# Minibinder mutations at the interface with dethiobiotin synthetase BioD

The starting design is an 87-residue minibinder modelled against the ATP-dependent dethiobiotin synthetase BioD from Gammaproteobacteria. All structures and binding effects come from evaluating computer-generated interfaces, and none is measured.

Target sequence: MVYFIAGTDTDSGKTLVASSLLHLASKQGTTLGVKPIASGCEQTPAGLRNSDALALMAESNLNLNYDRVNPFAFAPAIAPHIAAKQVGISLNADLVSAHLKTLPLNEVDFALVKAPVAGDCR

Starting binder sequence: SLTYTYDDDDFSLEPSDDDGSVRIHHGNSVIIVDRSKDGKERTIALADDPDADFDDADLVIEVPYDIPVAEFAELLFEAMKEVAKRQ

Folding the sequences together gives this model.
């Protein structure tokens, strides 16, 4: 079953709740949590990283590469569609949906997608 | 939709963009996951009014902000069980 959690990219309880639901579900079956879009990402030697995406990955028992979990990562801590424009990307629902369709979201027992509210994307 | 099912009971998640809280609804009851006013703790609050805020909660649990996910998940699970019993 696939769940969508909408919310801002700010430090909040949304990631803790999402990670907790993944933790509980991992006791019963296969799990995958993803955060397709993130702004305010931290630069690391491995590339841009988002702490919420890492937290969801830590509670998922199906391991994917980071770039499959968080393909649209941006360094500025601003609205994702604005951050995307600064690097020449037109972020829209079709682009995000196309990425999600490549993921085994319907193959796991519990899938969770954490994304901005519907007004910013799908 | 934002529905989570536990033991045939549906829970509806309602994230807030304004204050960063998460509300988990079951019937007329709500679990409010929020950050304390001083920012040093996270709170789990229960109320029998879907429109209640933190100050109207009848049960409040405070935990360290950096609580491990596994420990928080156990508390959240107990809160969901309590809310389900109230129906």
């Amino acid at each position: 079953m696939v769940y969508f959690i909408a919310g801002t990219d700010t430090d909040s309880g949304k990631t803790l709740v999402a990670s907790s639901l993944l933790h509980l579900a991992s006791k019963q079956g296969t799990t995958l949590g993803v955060k397709p879009i993130a702004s305010g990402c931290e630069q690391t030697p491995a590339g841009l990283r988002n702490s919420d995406a890492l937290a969801l990955m830590a509670e998922s028992n199906l391991n994917l590469n980071y770039d499959r979990v968080n393909p649209f990562a941006f360094a500025p801590a601003i609205a994702p569609h604005i951050a995307a424009k600064q690097v020449g990307i037109s972020l829209n629902a079709d682009l995000v949906s196309a990425h999600l369709k490549t993921l085994p979201l319907n193959e796991v027992d519990f899938a969770l997608v954490k994304a901005p509210v519907a007004g910013d994307c799908r | 939709s934002l529905t989570y099912t536990y033991d045939d009971d549906d829970f509806s998640l309602e994230p807030s963009d304004d204050d960063g809280s998460v509300r988990i609804h079951h019937g007329n009851s709500v679990i409010i996951v929020d950050r304390s006013k001083d920012g040093k703790e996270r709170t789990i609050a229960l109320a029998d009014d879907p429109d209640a805020d933190f100050d109207d909660a009848d049960l409040v649990i405070e935990v360290p902000y950096d609580i491990p996910v596994a420990e928080f998940a156990e508390l959240l699970f107990e809160a969901m069980k309590e809310v389900a019993k109230r129906q």

The binder's helix lies against a target helix, with V69 on target S19 and E59, F72 on target L16, A73 on target S20, H23 and L24, and F77 on target L24. From the binder's strands, V22 and V33 meet target V17, L13 meets target I5, R42 meets target L16, and R35 forms a salt bridge with target D11. The backbone of binder S16 hydrogen-bonds to target K14.

Residues belong to the binder unless labelled as the target's. Each design is built on, and compared with, the baseline, meaning the best design so far.

## L2E/V69M

Loop residue L2 rests on target F4, and helix residue V69 on target S19 and E59. Following L2E/V69M, the complex shows impaired predicted binding. No reliable pose emerges. Charge beside an aromatic ring or a longer side chain between the helices could be responsible.

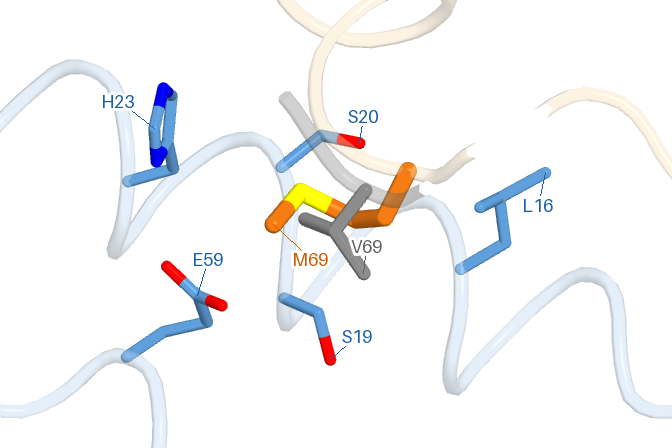
V69M near target S19 and E59, with the old side chain in gray, the new one in orange and target residues in blue. These views use one predicted model apiece and draw its polar contacts as dashes; only those that persist from model to model count as bonds in the text.

## A73Y

A73 faces target S20, H23 and L24. For A73Y, predicted binding is much lower, and the binder's placement is uncertain. A tyrosine ring probably cannot fit where a methyl group lets the helices approach closely.

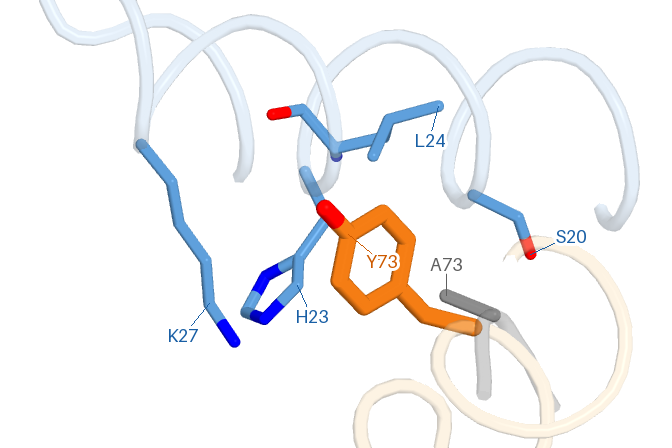
A73Y with target S20, H23, L24 and K27.

## I67M/L76I

Loop residue I67 grazes target L16, while helix residue L76 grazes target V17 and S20. The I67M/L76I variant is predicted to underperform the baseline. The model finds no dependable arrangement. Both mutations remain hydrophobic, so shape may matter at one or both positions.

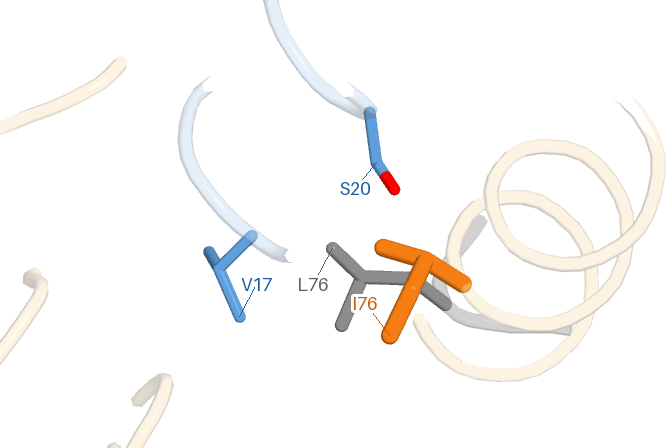
L76I with target V17 and S20.

## Y4E

Y4, in the N-terminal loop, lies against target L21 and F110. Following Y4E, the complex shows improved predicted binding, and this design becomes the baseline. The pose shifts, and E4 holds no consistent target contact. Any benefit is probably indirect, with removal of the ring allowing the binder to settle differently.

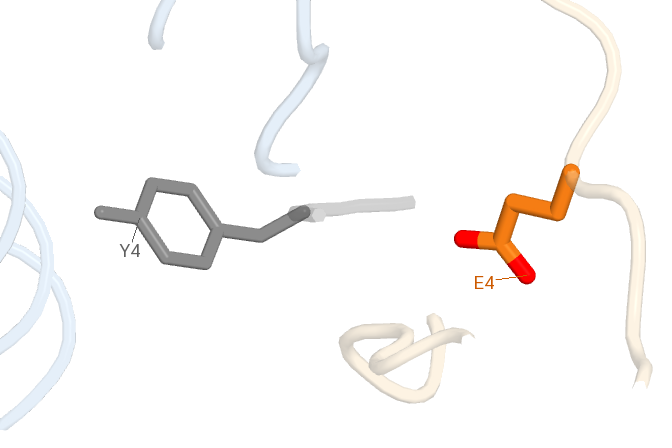
Y4E in superimposed binders, with no target residue close enough to draw.

## A70L

Helix residue A70 lightly touches target H23. For A70L, predicted binding is far lower, with no well-defined pose. The light contact evidently does not mean spare room, and leucine likely crowds the histidine.

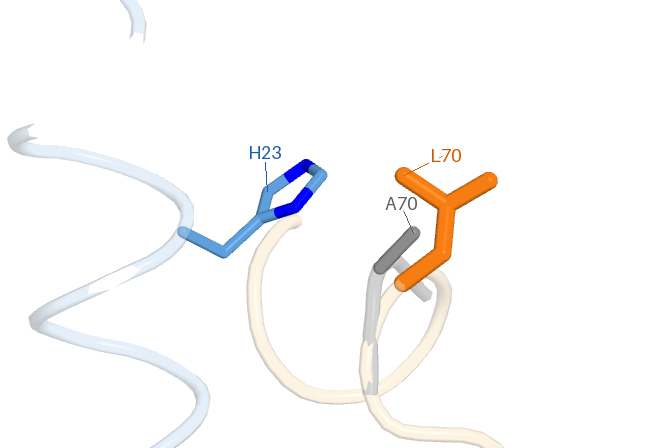
A70L beside target H23.

## A70S/F72W

A70 borders target H23, and F72 covers target L16. The A70S/F72W variant is predicted to underperform the baseline by a wide margin. Its position on the target is unresolved. Serine adds polarity and is less helix-favoring than alanine, while tryptophan adds bulk, and either could disturb the helix contact.

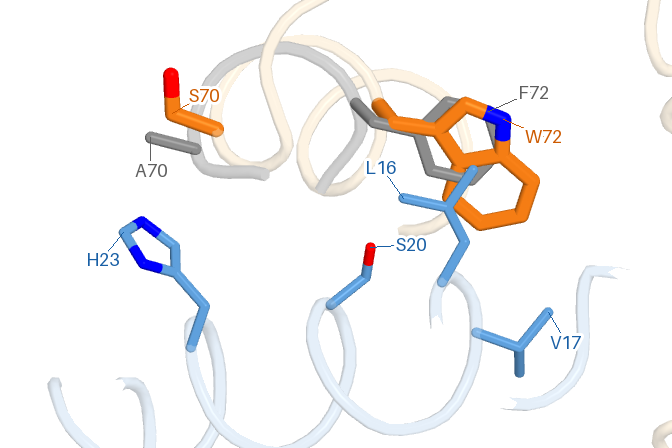
A70S/F72W with target L16, V17, S20 and H23.

## S16R/R35K

In this baseline, loop residue S16 only brushes target A6, K14 and V117, and strand residue R35 brushes target D11. Following S16R/R35K, predicted binding is essentially unchanged, and the baseline stays. R16 and K35 remain marginal, near target K14 and D11 respectively. Target K14 gains packing from P15 and a salt bridge from D17, without evident net benefit.

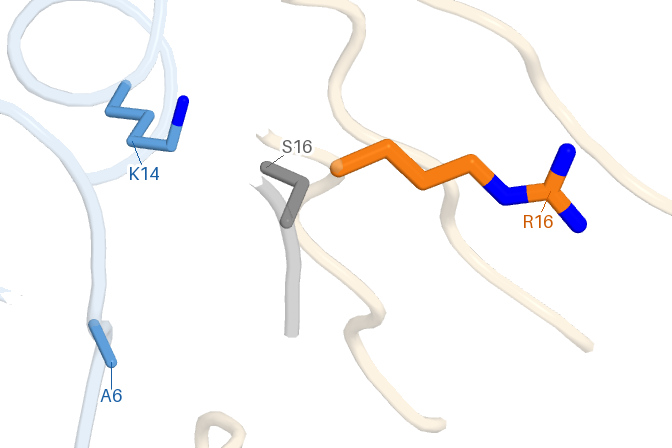
S16R with target A6 and K14.

## A73I/M80W

A73 sits against target S20, H23 and L24, and M80, farther along the helix, skims target L21. For A73I/M80W, predicted binding is sharply lower, and no trustworthy pose forms. Crowding at position 73 would agree with A73Y, although the bulky W80 may contribute.

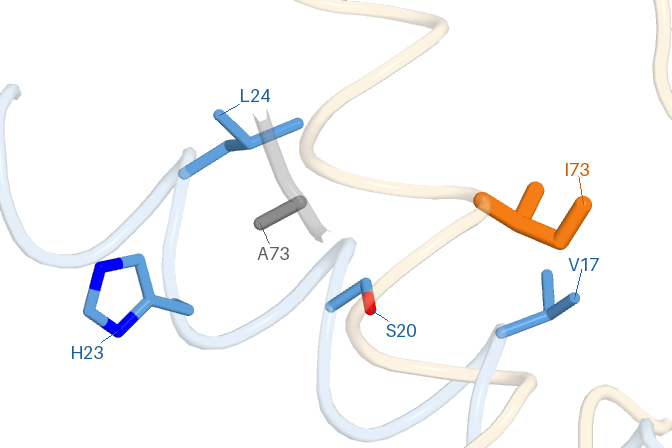
A73I overlaid on the baseline pose, with target V17, S20, H23 and L24.

## Y6V/G20D

Both positions lie in loops: Y6 has no lasting target contact, and G20 just reaches target G13. The Y6V/G20D variant is predicted to outperform the baseline, and both mutations are carried forward. V6 remains uninvolved, while D20 lightly touches target S12 and G13. Aspartate might restrain a flexible loop, but these faint contacts do not explain the gain or assign it to either mutation.

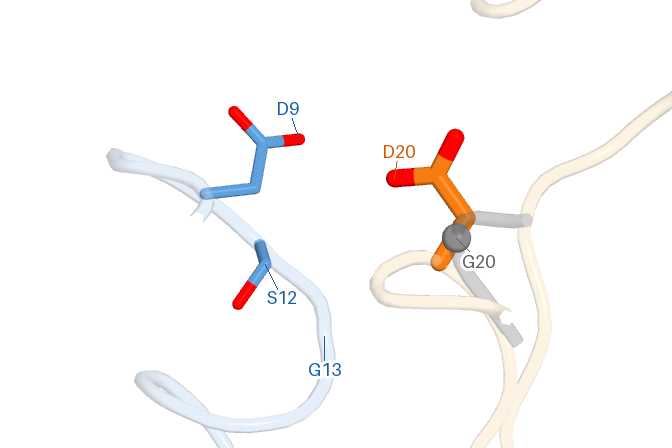
G20D with target D9, S12 and G13.

## D19L/F77M

Loop residue D19 makes no regular target contact, and F77 rests on target L24. Following D19L/F77M, the complex shows about the same predicted binding, so neither is kept. In a shifted pose, L19 grazes target K14 and M77 still covers target L24, suggesting that another sizeable hydrophobic group can serve there. R35 gains a salt bridge to target D11, while M80 loses its packing on target L21.

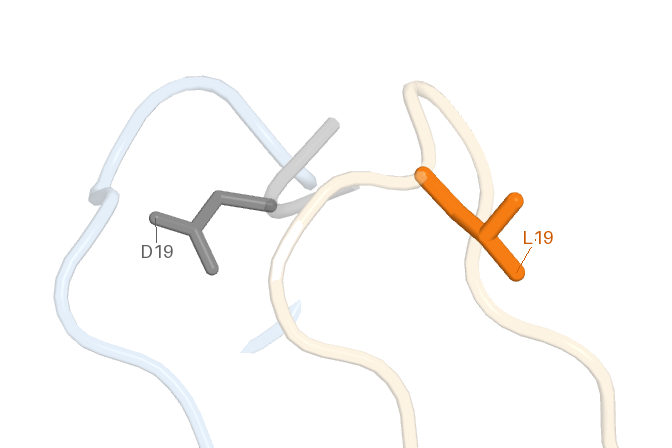
D19L in superimposed binders, with no target residue within drawing range.

## I24V/F72L

Strand residue I24 lightly meets target V17, and F72 lies on target L16. For I24V/F72L, predicted binding is much lower. The pose moves, neither smaller residue keeps a stable target contact, and M80 comes off target L21. The pair probably leaves the hydrophobic surface around target L16 and V17 underfilled.

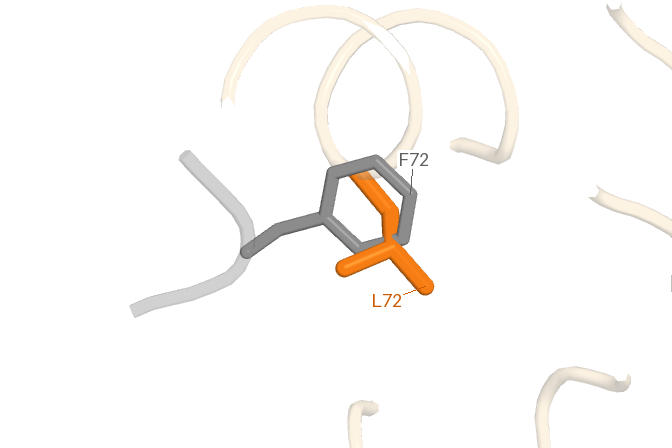
F72L in superimposed binders, with no target residue near enough to show.

## D20G/A73V

D20 borders target S12 and G13, and A73 nestles among target S20, H23 and L24. The D20G/A73V variant is predicted to fall far below the baseline, and it lacks a credible pose. Even valine may be too large at position 73, though the return to glycine at position 20 confounds that reading.

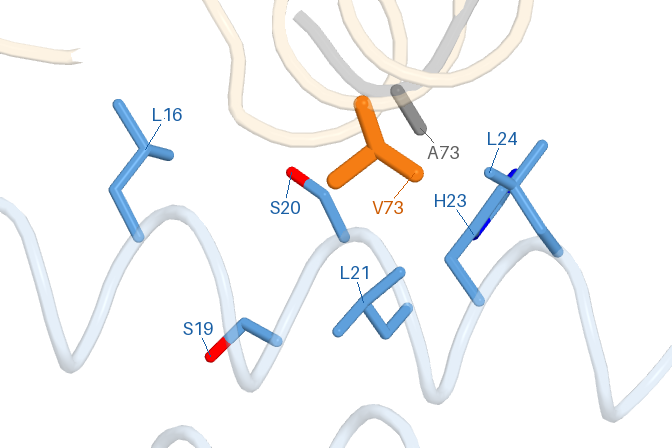
A73V overlaid on the baseline pose, with target S20, H23, L24 and their neighbors.

## F11L

Loop residue F11 makes glancing contact with target Y3. Following F11L, predicted binding is effectively unchanged, and the mutation is not retained. L11 is similarly peripheral, so the ring seems dispensable. L2 gains packing on target A25 and F110, while M80 loses target L21.

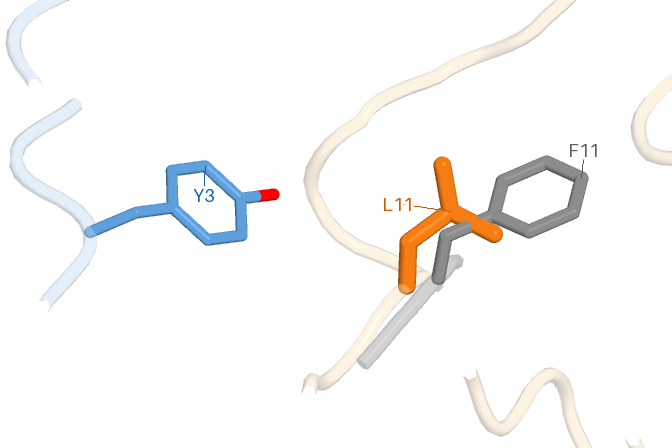
F11L beside target Y3.

## D19Y/R42V

D19 has no consistent target partner, and strand residue R42 lies along target L16. For D19Y/R42V, predicted binding is steady, leaving the baseline in place. The pose shifts, Y19 skims target K14, and V42 maintains the contact with target L16, which apparently needs no positive charge. New packing of Y65 on target L16 and L76 on target L21 may offset the lost hydrogen bond from the S16 backbone to target K14.

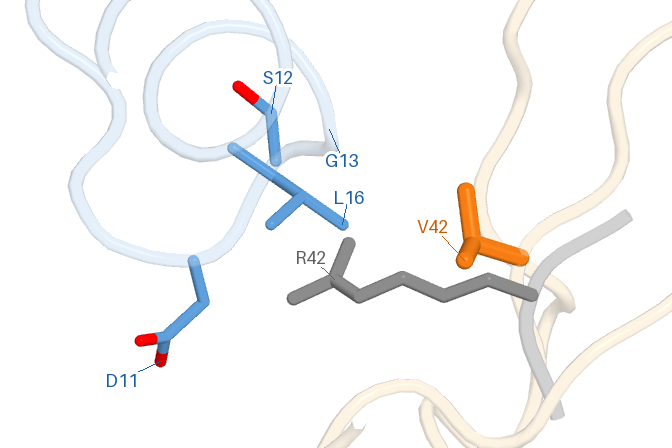
R42V with target D11, S12, G13 and L16.

## I24F

I24 sits at the edge of contact with target V17. The I24F variant is predicted to underperform the baseline. F24 does pack against that valine, so the added contact does not explain the outcome. The ring may strain the binder's own packing.

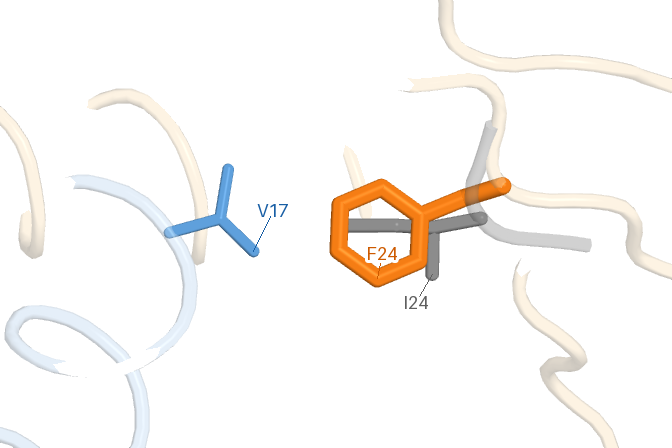
I24F beside target V17.

## R42F/A70L

R42 contacts target L16, and A70 now rests against target H23. Following R42F/A70L, the complex shows severely impaired predicted binding and no settled pose. A70L alone causes a large predicted loss in an earlier background, so this design reveals little about F42.

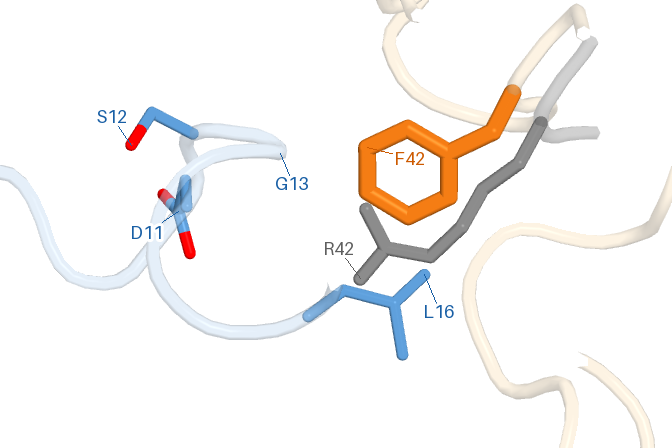
R42F with target D11, S12, G13 and L16.

## P15A/R42M

Loop residue P15 has no persistent target contact in this baseline, and R42 leans on target L16. For P15A/R42M, predicted binding is higher, and the pair enters the baseline.

In the shifted pose, A15 packs on target I5 and forms a backbone-to-backbone hydrogen bond with target A6, while M42 covers target G13 and L16. D17 gains a hydrogen bond to the target G7 backbone, and the D19 backbone gains one to target K14. L76 takes up target L21 as M80 leaves it. Unlike proline, alanine has a backbone NH, which may help the loop pair with the target strand, and methionine offers flexible, uncharged packing. Neither mutation is tested alone.

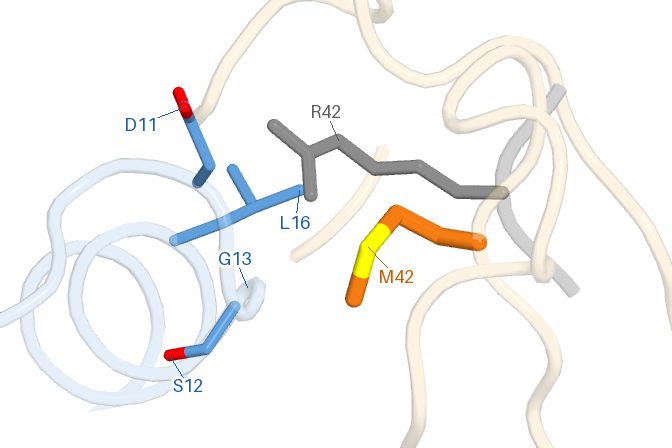
R42M with target D11, S12, G13 and L16.

## E4I/E74D

E4 now lies against target Q28, and helix residue E74 forms a salt bridge with target K27. The E4I/E74D variant is predicted to underperform the baseline substantially. D74 preserves the salt bridge, and L2 gains target Y3. I4 moves onto target L21, as Y4 does in the starting design, and L76 loses that contact. A hydrophobic residue at position 4 may compete with the helix for this site, although a cost from the shorter D74 cannot be excluded.

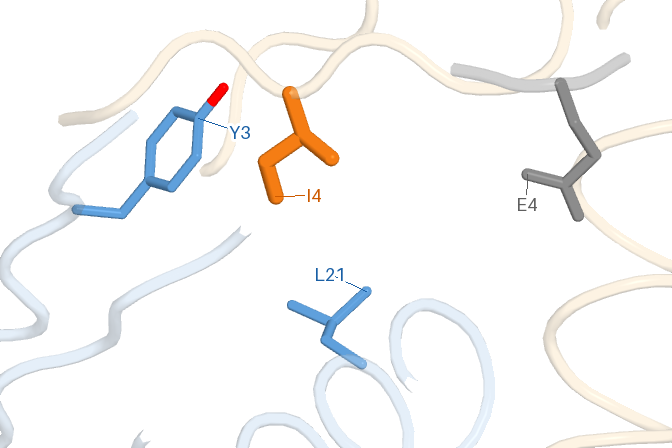
E4I in superimposed binders, with target Y3 and L21.

## S16D

S16 hydrogen-bonds to target K14 through its backbone. Following S16D, the complex shows little change in predicted binding, and serine is retained. D16 makes the same bond, which suggests that backbone placement matters more here than side-chain charge.

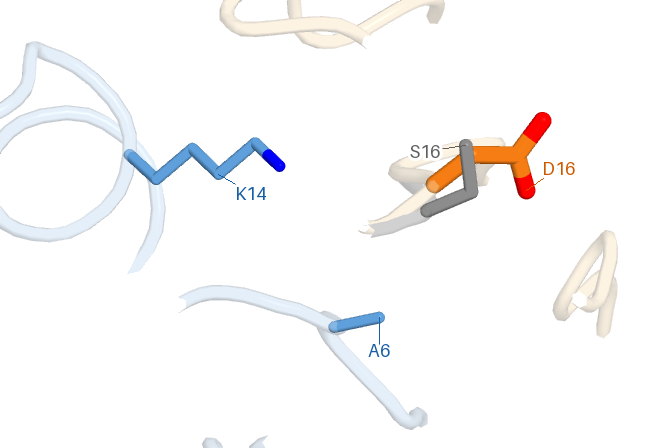
S16D with target A6 and K14.

## Final design and target preferences

The best design overall carries Y4E/Y6V/P15A/G20D/R42M. Its predicted binding is far better than that of the starting design, and its interface is modelled with confidence.

Final binder sequence: SLTETVDDDDFSLEASDDDDSVRIHHGNSVIIVDRSKDGKEMTIALADDPDADFDDADLVIEVPYDIPVAEFAELLFEAMKEVAKRQ

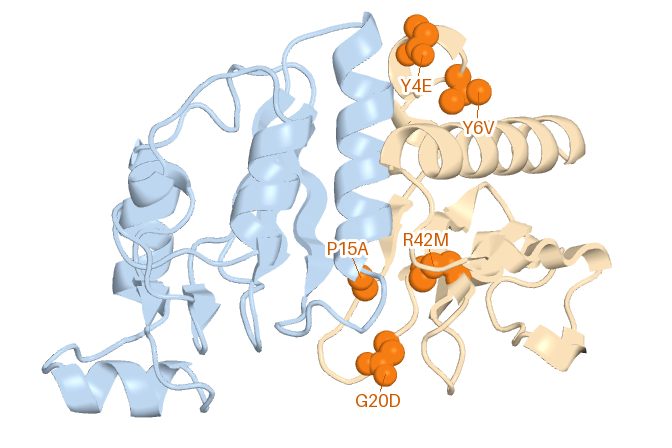
The final complex, with the target in pale blue, the binder in pale orange and the mutated side chains as orange spheres.

The predictions favor a closely fitted helix, with alanine at position 70 against target H23 and at position 73 against target S20, H23 and L24. Around these, V69 meets target S19 and E59, F72 covers target L16, and L76 covers target L21. Position 77 suits phenylalanine or possibly methionine on target L24, and E74 supplies an acidic partner for target K27.

Outside the helix, the modelled interface uses hydrophobic side chains: L13 on target Y3, I5 and L21, V22 and V33 on target V17, and M42 on target G13 and L16. The loop from A15 to D19 adds hydrogen bonds to target A6, G7, K14 and V117, many through its backbone. Alanine at 15 and methionine at 42 are favored as a pair, as are valine at 6 and aspartate at 20. Position 4 favors glutamate, while positions 11 and 16 tolerate the alternatives tried.

The predictions argue against enlarging positions 70 or 73, placing phenylalanine at 24, shrinking 24 and 72 together, or putting a large hydrophobic residue at 4. Across these designs, close fit appears to matter more than added side-chain bulk.